Nanobody variants against a YCII-related domain-containing protein

The target was a YCII-related domain-containing protein from Actinomycetes: MRYLLTLHMNPTLWATLTDEQKNGVYEGHGAFIKLVTESGEMVETKALAEPAETTTVQVKDGVAHTKTGGFVESDAFLCGYYIVDVESEARAVELAAKIPDAQYTAVEVRKIVHEG

The starting nanobody, with both chains numbered sequentially as shown: AVQLQASGGGFVQPGGSLRLSCAASGFTFDIFSMGWFRQAPGKEREFVSYINFLDDSTYYEDSVKGRFTISRDNSKNTVYLQMNSLRAEDTATYYCAAVPGSKNLTRGEGYHYWGQGTQVTVSS

Backbone model:
């Protein structure tokens, strides 16, 4: 079963972290990637651009409208993800709790229900 | 404190060779992928080479492929860049950088730790 684990960046919160806390986040991602790669559960991971490089598109009356930034207003933005292949949702949740972002922002555990 | 100390730069004639070293401290080296970047005066910093932390797979910018070789030694917390067949266009400050586990990371903004650099000058 495949799950999308979404990572979120809160720039205001990040600015309050010490260098040690930030280094812990970097170390934690390295350790997590090694863990799920060696266990064979890793499918892929990506880092995503900031809202300033994000375009939202909506079509109204057959006309495309665009704006810079994400669709949903929030203190945090989607900054990356993992896709993991695991035996259960409980394992996906267990893995999400090991991602350092879970300590500061949150990790969403989203089941992939269809694959193309 | 995290440090990436690059060394091994210098002056060399065209066609010559240099070996750069980047000694890492203050973080768990073997769970980070390593990259080399370079910046010539008046130009933007550019990607040179990358080595993956897990399988040691490598990637090179086209202009250095076949001439440069990236390698790492986890027992010494060190990444290397062997530079052969050097050309005047290779003149730059060379920087090592570290990122946790990313693949195909040729953009500098994805790297979390940076060294202060070492100068390579290739002159006839």
């Amino acid at each position: 079963m495949r799950y999308l684990l979404t990572l979120h960046m809160n720039p205001t919160l990040w600015a309050t972290l010490t260098d040690e806390q930030k280094n812990g986040v970097y170390e934690g991602h390295g350790a997590f990637i090694k863990l799920v790669t060696e266990s064979g559960e890793m499918v892929e991971t990506k880092a995503l651009a900031e809202p300033a490089e994000t375009t939202t598109v909506q079509v109204k009356d057959g006309v495309a409208h665009t704006k810079t930034g994400g669709f949903v207003e929030s203190d945090a933005f989607l900054c990356g993800y993992y896709i993991v292949d695991v035996e259960s949702e409980a394992r996906a949740v267990e893995l999400a709790a090991k991602i350092p972002d879970a300590q500061y922002t949150a990790v969403e555990v989203r089941k992939i229900v269809h694959e193309g | 404190a995290v440090q990436l100390q690059a060394s091994g730069g210098g002056f060399v004639q065209p066609g010559g060779s240099l070996r750069l070293s980047c000694a890492a401290s203050g973080f768990t080296f073997d769970i980070f992928s390593m990259g080399w970047f370079r910046q010539a005066p008046g130009k933007e910093r550019e990607f040179v080479s990358y080595i993956n932390f897990l399988d040691d797979s490598t990637y090179y910018e086209d202009s250095v492929k076949g001439r440069f070789t990236i390698s790492r030694d986890n027992s010494k917390n060190t990444v290397y860049l062997q530079m052969n067949s050097l050309r005047a266009e290779d003149t730059a400050t060379y920087y090592c950088a570290a990122v946790p586990g990313s693949k195909n990371l040729t953009r500098g903004e994805g790297y979390h730790y940076w060294g202060q650099g070492t100068q390579v000058t290739v002159s006839s």

All structures and outcomes here came from computational prediction, and none was measured.

The first design put glutamate in place of Phe27, a binder CDR1 residue that only grazed the target's Glu27. Per the model, binding moved downward relative to the starting nanobody, which remained the reference, meaning the best design so far. The variant could not be placed on the target with confidence. An acid near the target's Glu27 may have been repelled, or the loop may have needed the phenylalanine for support.

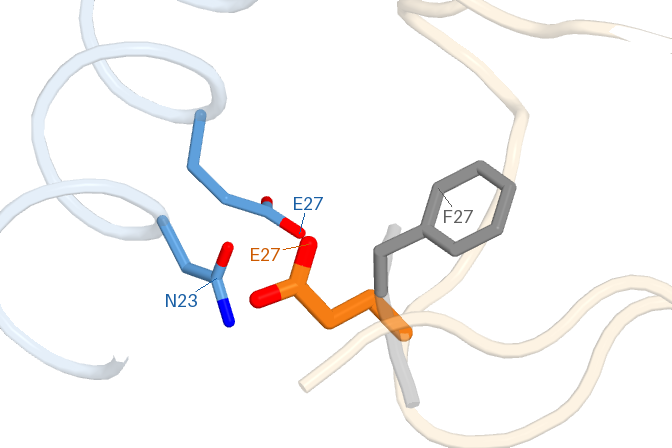
Glutamate (orange) in place of Phe27 (gray), overlaid on the earlier pose, with target Asn23 and Glu27 in blue. Each close-up shows one of several predicted models, with close polar atoms joined by dashes; a bond that most other predictions lack is treated as absent in the text.

Next came leucine in place of Phe32, whose ring lay against target Tyr26 and Glu27. The edit made the nanobody a worse predicted binder and was dropped. No reliable bound arrangement emerged, suggesting that a smaller, nonaromatic side chain could not stand in for this CDR1 ring.

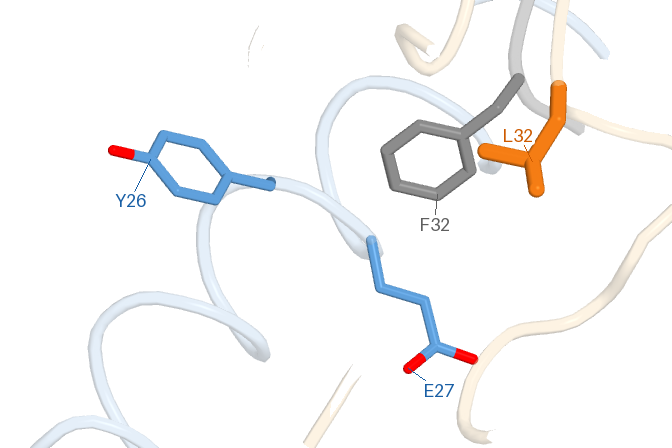
Leucine in place of Phe32, with target Tyr26 and Glu27.

In CDR3, valine went in place of Pro100, which rested on target Tyr26. Carrying valine, the binder improved in predicted binding and became the reference. Val100 still met Tyr26, while binder Ile31 lost its contact with target Ala31. A branched hydrophobic residue free of proline's backbone restriction may have sat more comfortably against the ring.

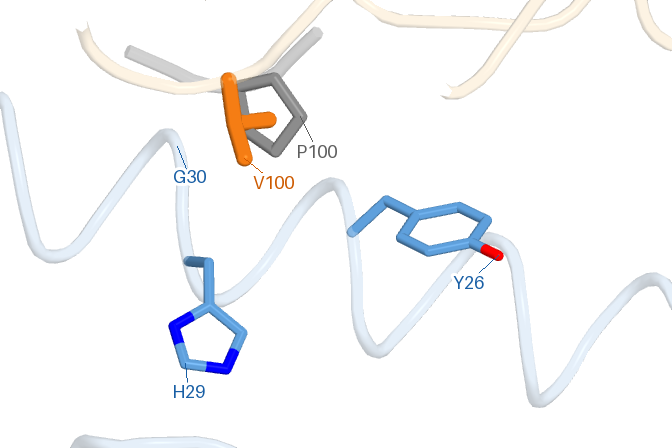
Valine in place of Pro100, with target Tyr26, His29 and Gly30.

Glutamine in place of Leu105 altered a CDR3 residue that had no consistent contact with the target. With this edit, the reference was predicted to be outperformed, so Gln105 was carried forward. It made no lasting contact either, leaving the gain unexplained by the interface.

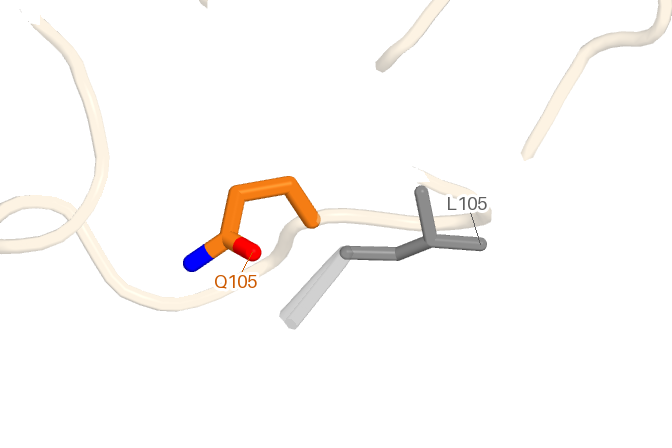
Glutamine in place of Leu105, with no target residue near enough to show.

The next design had tyrosine in place of Ile31, a CDR1 residue lying against target Glu27 and Gly30. Modelled binding moved upward, and this became the reference. Tyr31 kept both contacts and reached Ala31. Binder Thr28 also settled against target Glu27, although Val100 came away from target Gly30 and Tyr113 stopped packing against target Asn23. The small Gly30 and Ala31 leave a shallow patch of helix that tyrosine may have fitted better than isoleucine did.

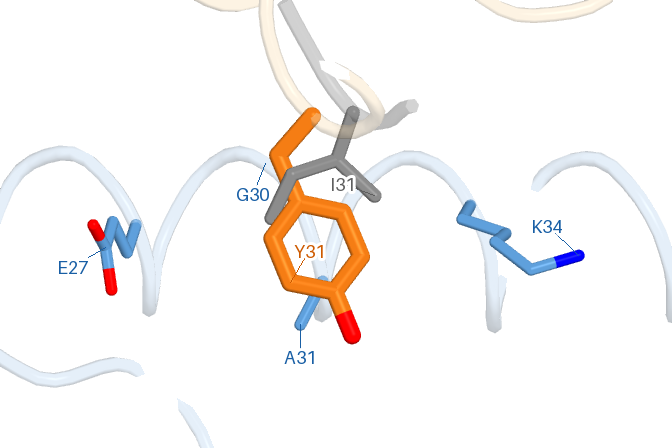
Tyrosine in place of Ile31, with target Glu27, Gly30, Ala31 and Lys34.

Aspartate was then tried in place of Tyr113, the CDR3 residue that hydrogen-bonded to target Asn23 and leaned on Tyr26. The edit made the nanobody bind far worse in the prediction and was discarded. Asp113 held no stable contact, and the binder took up a different pose. The short acid probably could not reach either partner.

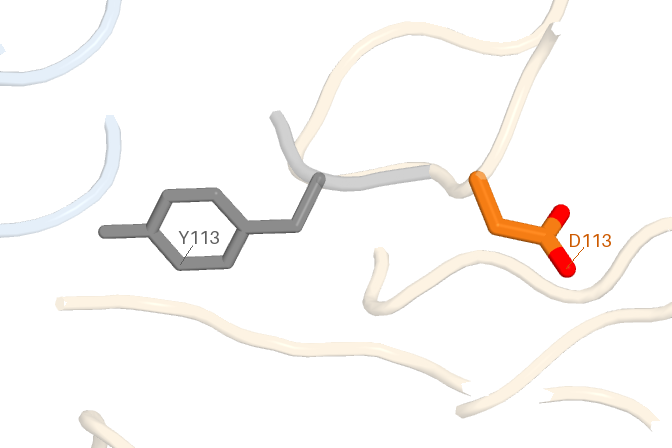
Aspartate in place of Tyr113, with the old binder overlaid on the new pose and no target residue in range.

Another design put lysine in place of Tyr113, again replacing the partner of target Asn23 and Tyr26. With lysine, the binder was impaired in computed binding, so tyrosine stayed. Lys113 preserved the hydrogen bond to Asn23 but not the packing with Tyr26. This suggested that the hydrogen bond alone was not enough and that the ring contributed too.

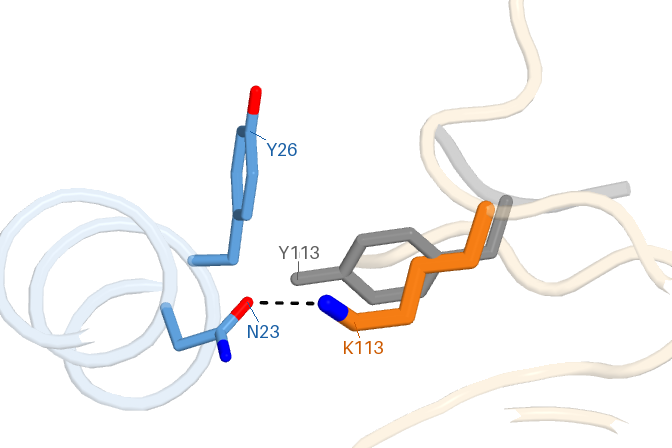
Lysine in place of Tyr113, with target Asn23 and Tyr26.

Glycine in place of Tyr31 removed the side chain covering target Glu27, Gly30 and Ala31. Against this design, the reference remained the better predicted binder. Gly31 merely brushed target Gly30 and Ile33, and the nanobody shifted. Binder Thr28 moved its packing from target Glu27 to Gly30, Ala31 and Lys34, while Phe32 lost target Glu27 and Leu54 lost target Lys34. Position 31 apparently needed a side chain to keep CDR1 in register along the helix.

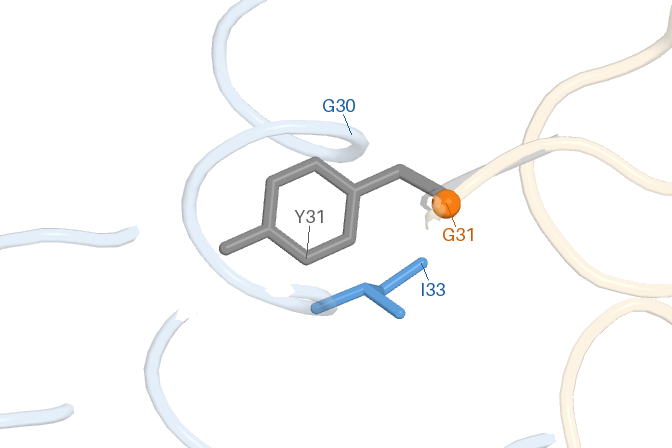
Glycine in place of Tyr31, with the old binder overlaid on the new pose, beside target Gly30 and Ile33.

In CDR2, tyrosine went in place of Leu54, which sat against target Lys34 and Thr37. According to the model, binding went down, and leucine was retained. Tyr54 touched Thr37 and Glu38 but no longer Lys34. Binder Thr28 and Phe32 both lost packing with target Glu27, though Tyr113 regained it with target Asn23. Accommodating the larger ring may have eased CDR1 off its site.

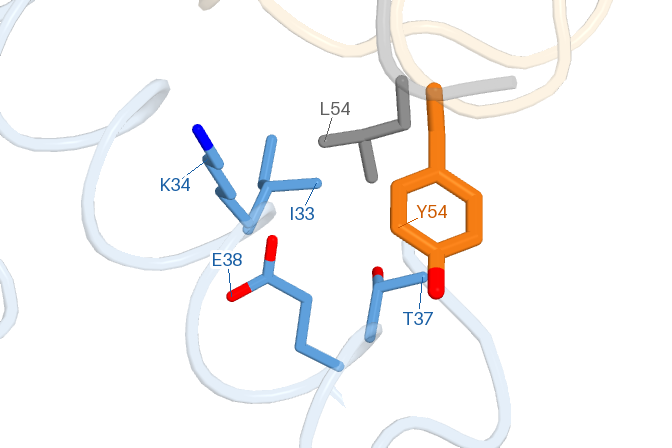
Tyrosine in place of Leu54, with target Ile33, Lys34, Thr37 and Glu38.

Glutamate in place of Phe32 revisited the ring that contacted target Tyr26 and Glu27. This made the nanobody a far worse binder in the model, and the edit was not kept. The prediction settled on no dependable pose. A likely reason was that the edit both removed nonpolar surface and brought a negative charge toward the target's Glu27.

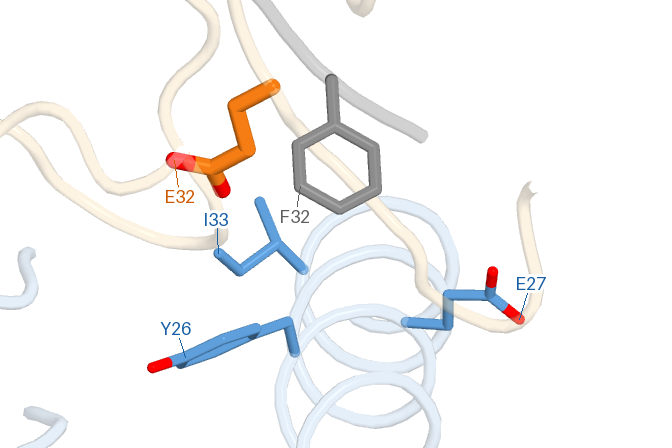
Glutamate in place of Phe32, overlaid on the earlier pose, with target Tyr26, Glu27 and Ile33.

Then came proline in place of Asn104, a CDR3 residue without a regular partner on the target. Carrying proline, the binder was improved in predicted binding and took over as the reference. Pro104 had no regular partner either, but binder Phe53 gained a contact with target Gly30. Proline may have stiffened the loop in a useful shape, although the contacts could not establish that.

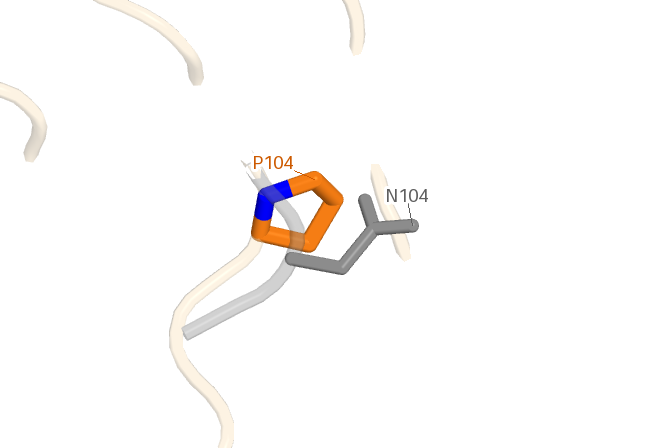
Proline in place of Asn104, with no target residue close enough to appear.

Tyrosine in place of Phe32 added a hydroxyl to the ring beside target Tyr26 and Glu27. The reference was expected to be the better binder of the two and was kept. Tyr32 retained both contacts and added a hydrogen bond to target Asn23, so the contacts did not explain the loss. Perhaps taking the hydroxyl out of water cost more than the bond returned.

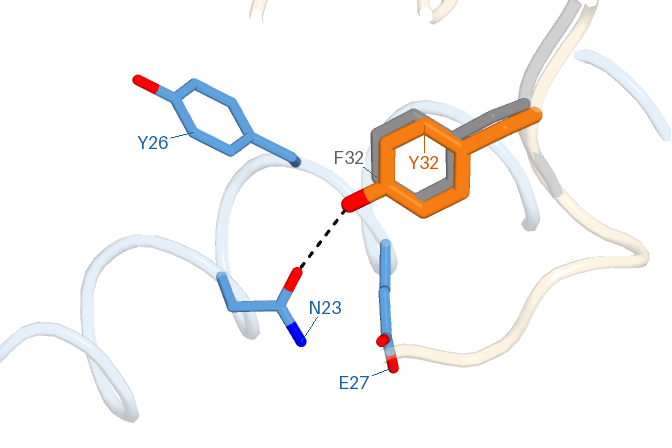
Tyrosine in place of Phe32, with target Asn23, Tyr26 and Glu27.

The following design used aspartate in place of Leu54, the neighbor of target Lys34 and Thr37. Computed binding fell steeply, leaving the reference as it was. Asp54 lost both contacts and lay close to target Glu38, where the like charges probably repelled each other. Packing changed elsewhere too: among other moves, binder Tyr31 and Phe53 picked up target Lys34, and Val100 traded target Tyr26 for Gly30.

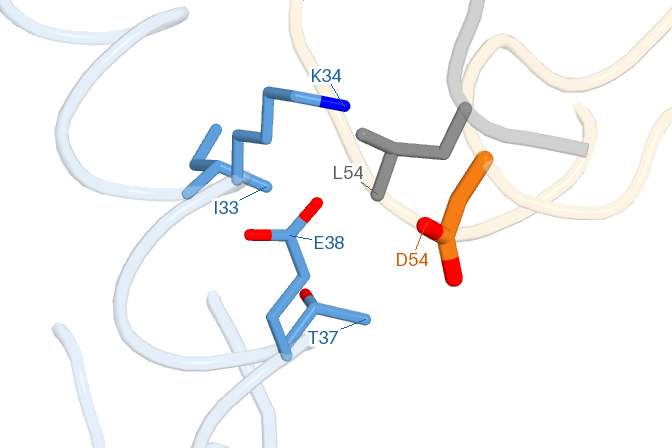
Aspartate in place of Leu54, with target Ile33, Lys34, Thr37 and Glu38.

Tyrosine went in place of Glu109, a CDR3 residue that did not consistently reach the target. The edit made no clear difference to predicted binding and was not adopted. Tyr109 also found no stable partner, which may be why the change in charge and shape mattered so little.

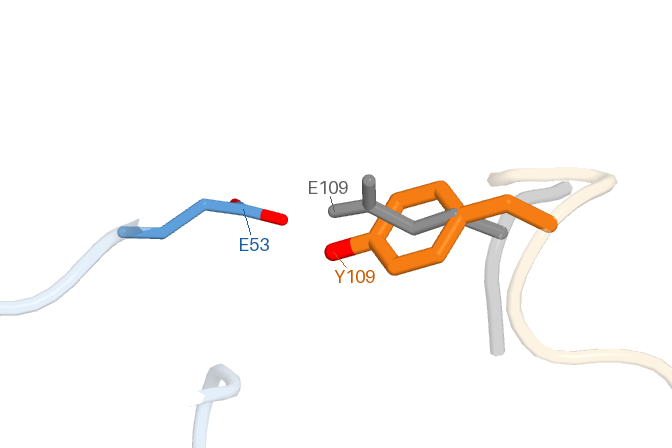
Tyrosine in place of Glu109, with target Glu53.

Also in CDR3, glycine was put in place of Ser102, which just skimmed target Ile33. With glycine, the binder was impaired in modelled binding, so serine remained. Gly102 had no persistent contact. So faint a lost contact hardly explained the result, and added loop flexibility may have contributed.

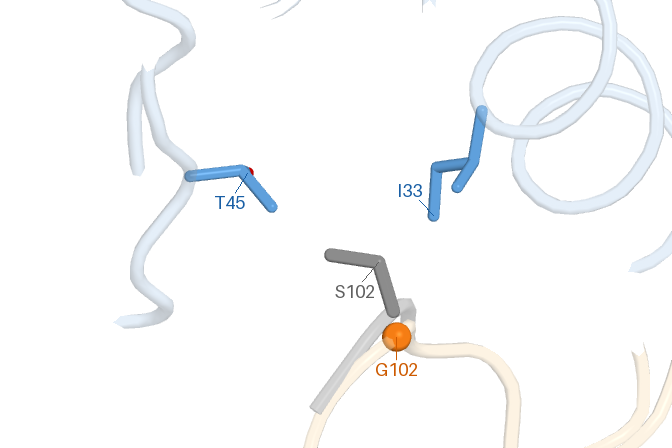
Glycine in place of Ser102, with target Ile33 and Thr45.

Valine in place of Tyr31 replaced a ring that by then rested on target Gly30 and Ala31. In the prediction, the reference was roughly matched as a binder, and Tyr31 stayed. Val31 contacted target Glu27 and Gly30, so the patch seemed to need covering but not necessarily by a ring. The contacts did not show why valine matched tyrosine when isoleucine, with the same partners in an earlier background, had trailed it.

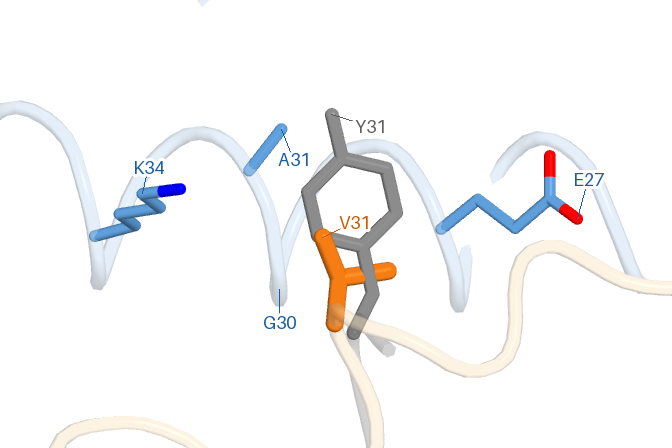
Valine in place of Tyr31, with target Glu27, Gly30, Ala31 and Lys34.

Tyrosine was next tried in place of His112, a CDR3 residue set against target Tyr26. Per the model, binding moved sharply downward, and histidine was kept. The nanobody shifted, with Tyr112 landing on target Ala31 and Lys34 instead. The larger ring may not have fitted beside Tyr26, which binder Phe32, Val100 and Tyr113 already shared.

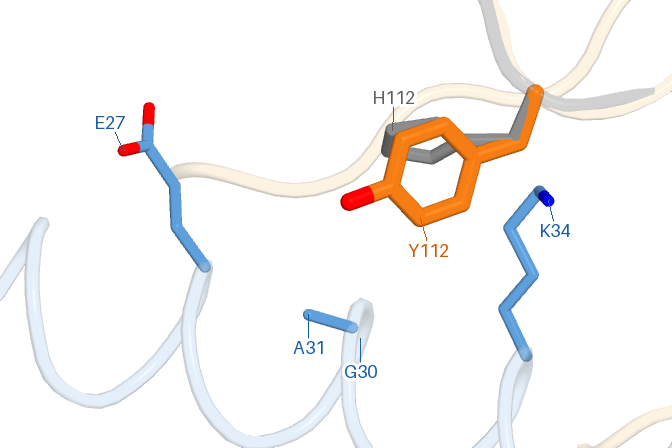
Tyrosine in place of His112, with the old binder overlaid on the new pose, beside target Glu27, Gly30, Ala31 and Lys34.

Glutamine in place of Phe53 changed the CDR2 residue lying over target Gly30 and Ile33. The edit made the nanobody a worse predicted binder and was set aside. Gln53 hydrogen-bonded to the backbone of Gly30, while binder Val100 gained packing with that glycine and Thr28 lost packing with target Glu27. The polar bond apparently did not make up for the ring's hydrophobic contact.

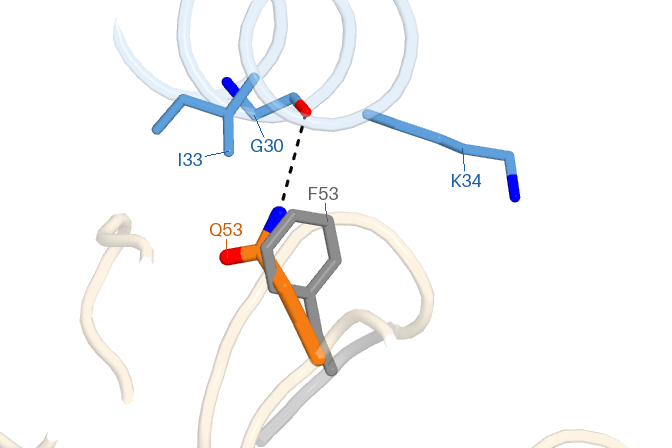
Glutamine in place of Phe53, with target Gly30, Ile33 and Lys34.

The best design combined tyrosine in place of Ile31, valine in place of Pro100, proline in place of Asn104 and glutamine in place of Leu105. It had a confidently modelled interface and was predicted to bind far better than the start.

Its sequence was: AVQLQASGGGFVQPGGSLRLSCAASGFTFDYFSMGWFRQAPGKEREFVSYINFLDDSTYYEDSVKGRFTISRDNSKNTVYLQMNSLRAEDTATYYCAAVVGSKPQTRGEGYHYWGQGTQVTVSS

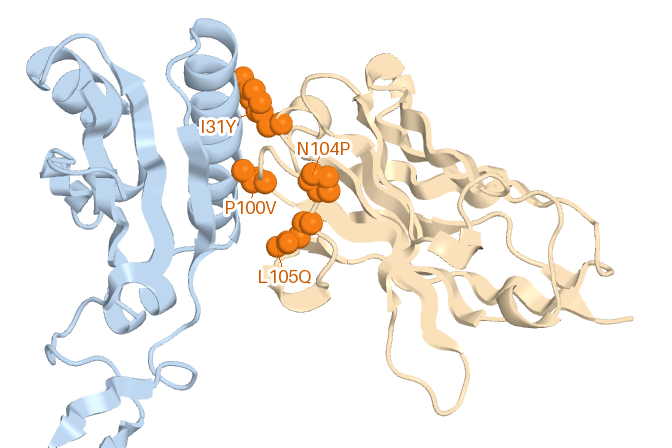
The whole final complex, with the target pale blue, the binder pale orange and the side chains that differ from the start as orange spheres.

Overall, the predictions favored close, largely nonpolar packing along the target's helical stretch from Asn23 to Thr37. Target Tyr26 was the hub, met by binder Phe32, Val100, His112 and Tyr113. Among the residues tried, the model preferred phenylalanine at 32, valine over proline at 100 and histidine over the bulkier tyrosine at 112. At 113 it preferred tyrosine, which could both pack and hydrogen-bond to target Asn23. Binder Thr28 hydrogen-bonded to target Glu27 but was never varied.

Farther along the helix, the predictions favored tyrosine or valine at binder position 31 over target Gly30, phenylalanine at 53 against target Gly30 and Ile33, and leucine at 54 against target Lys34 and Thr37. Binder Pro104 and Gln105 helped without steady target contact. The edits to avoid were acids at binder positions 27, 32, 54 and 113, glycine at 31 or 102, tyrosine at 32, 54 or 112, and any trade of the ring at 53 or 113 for a hydrogen bond alone.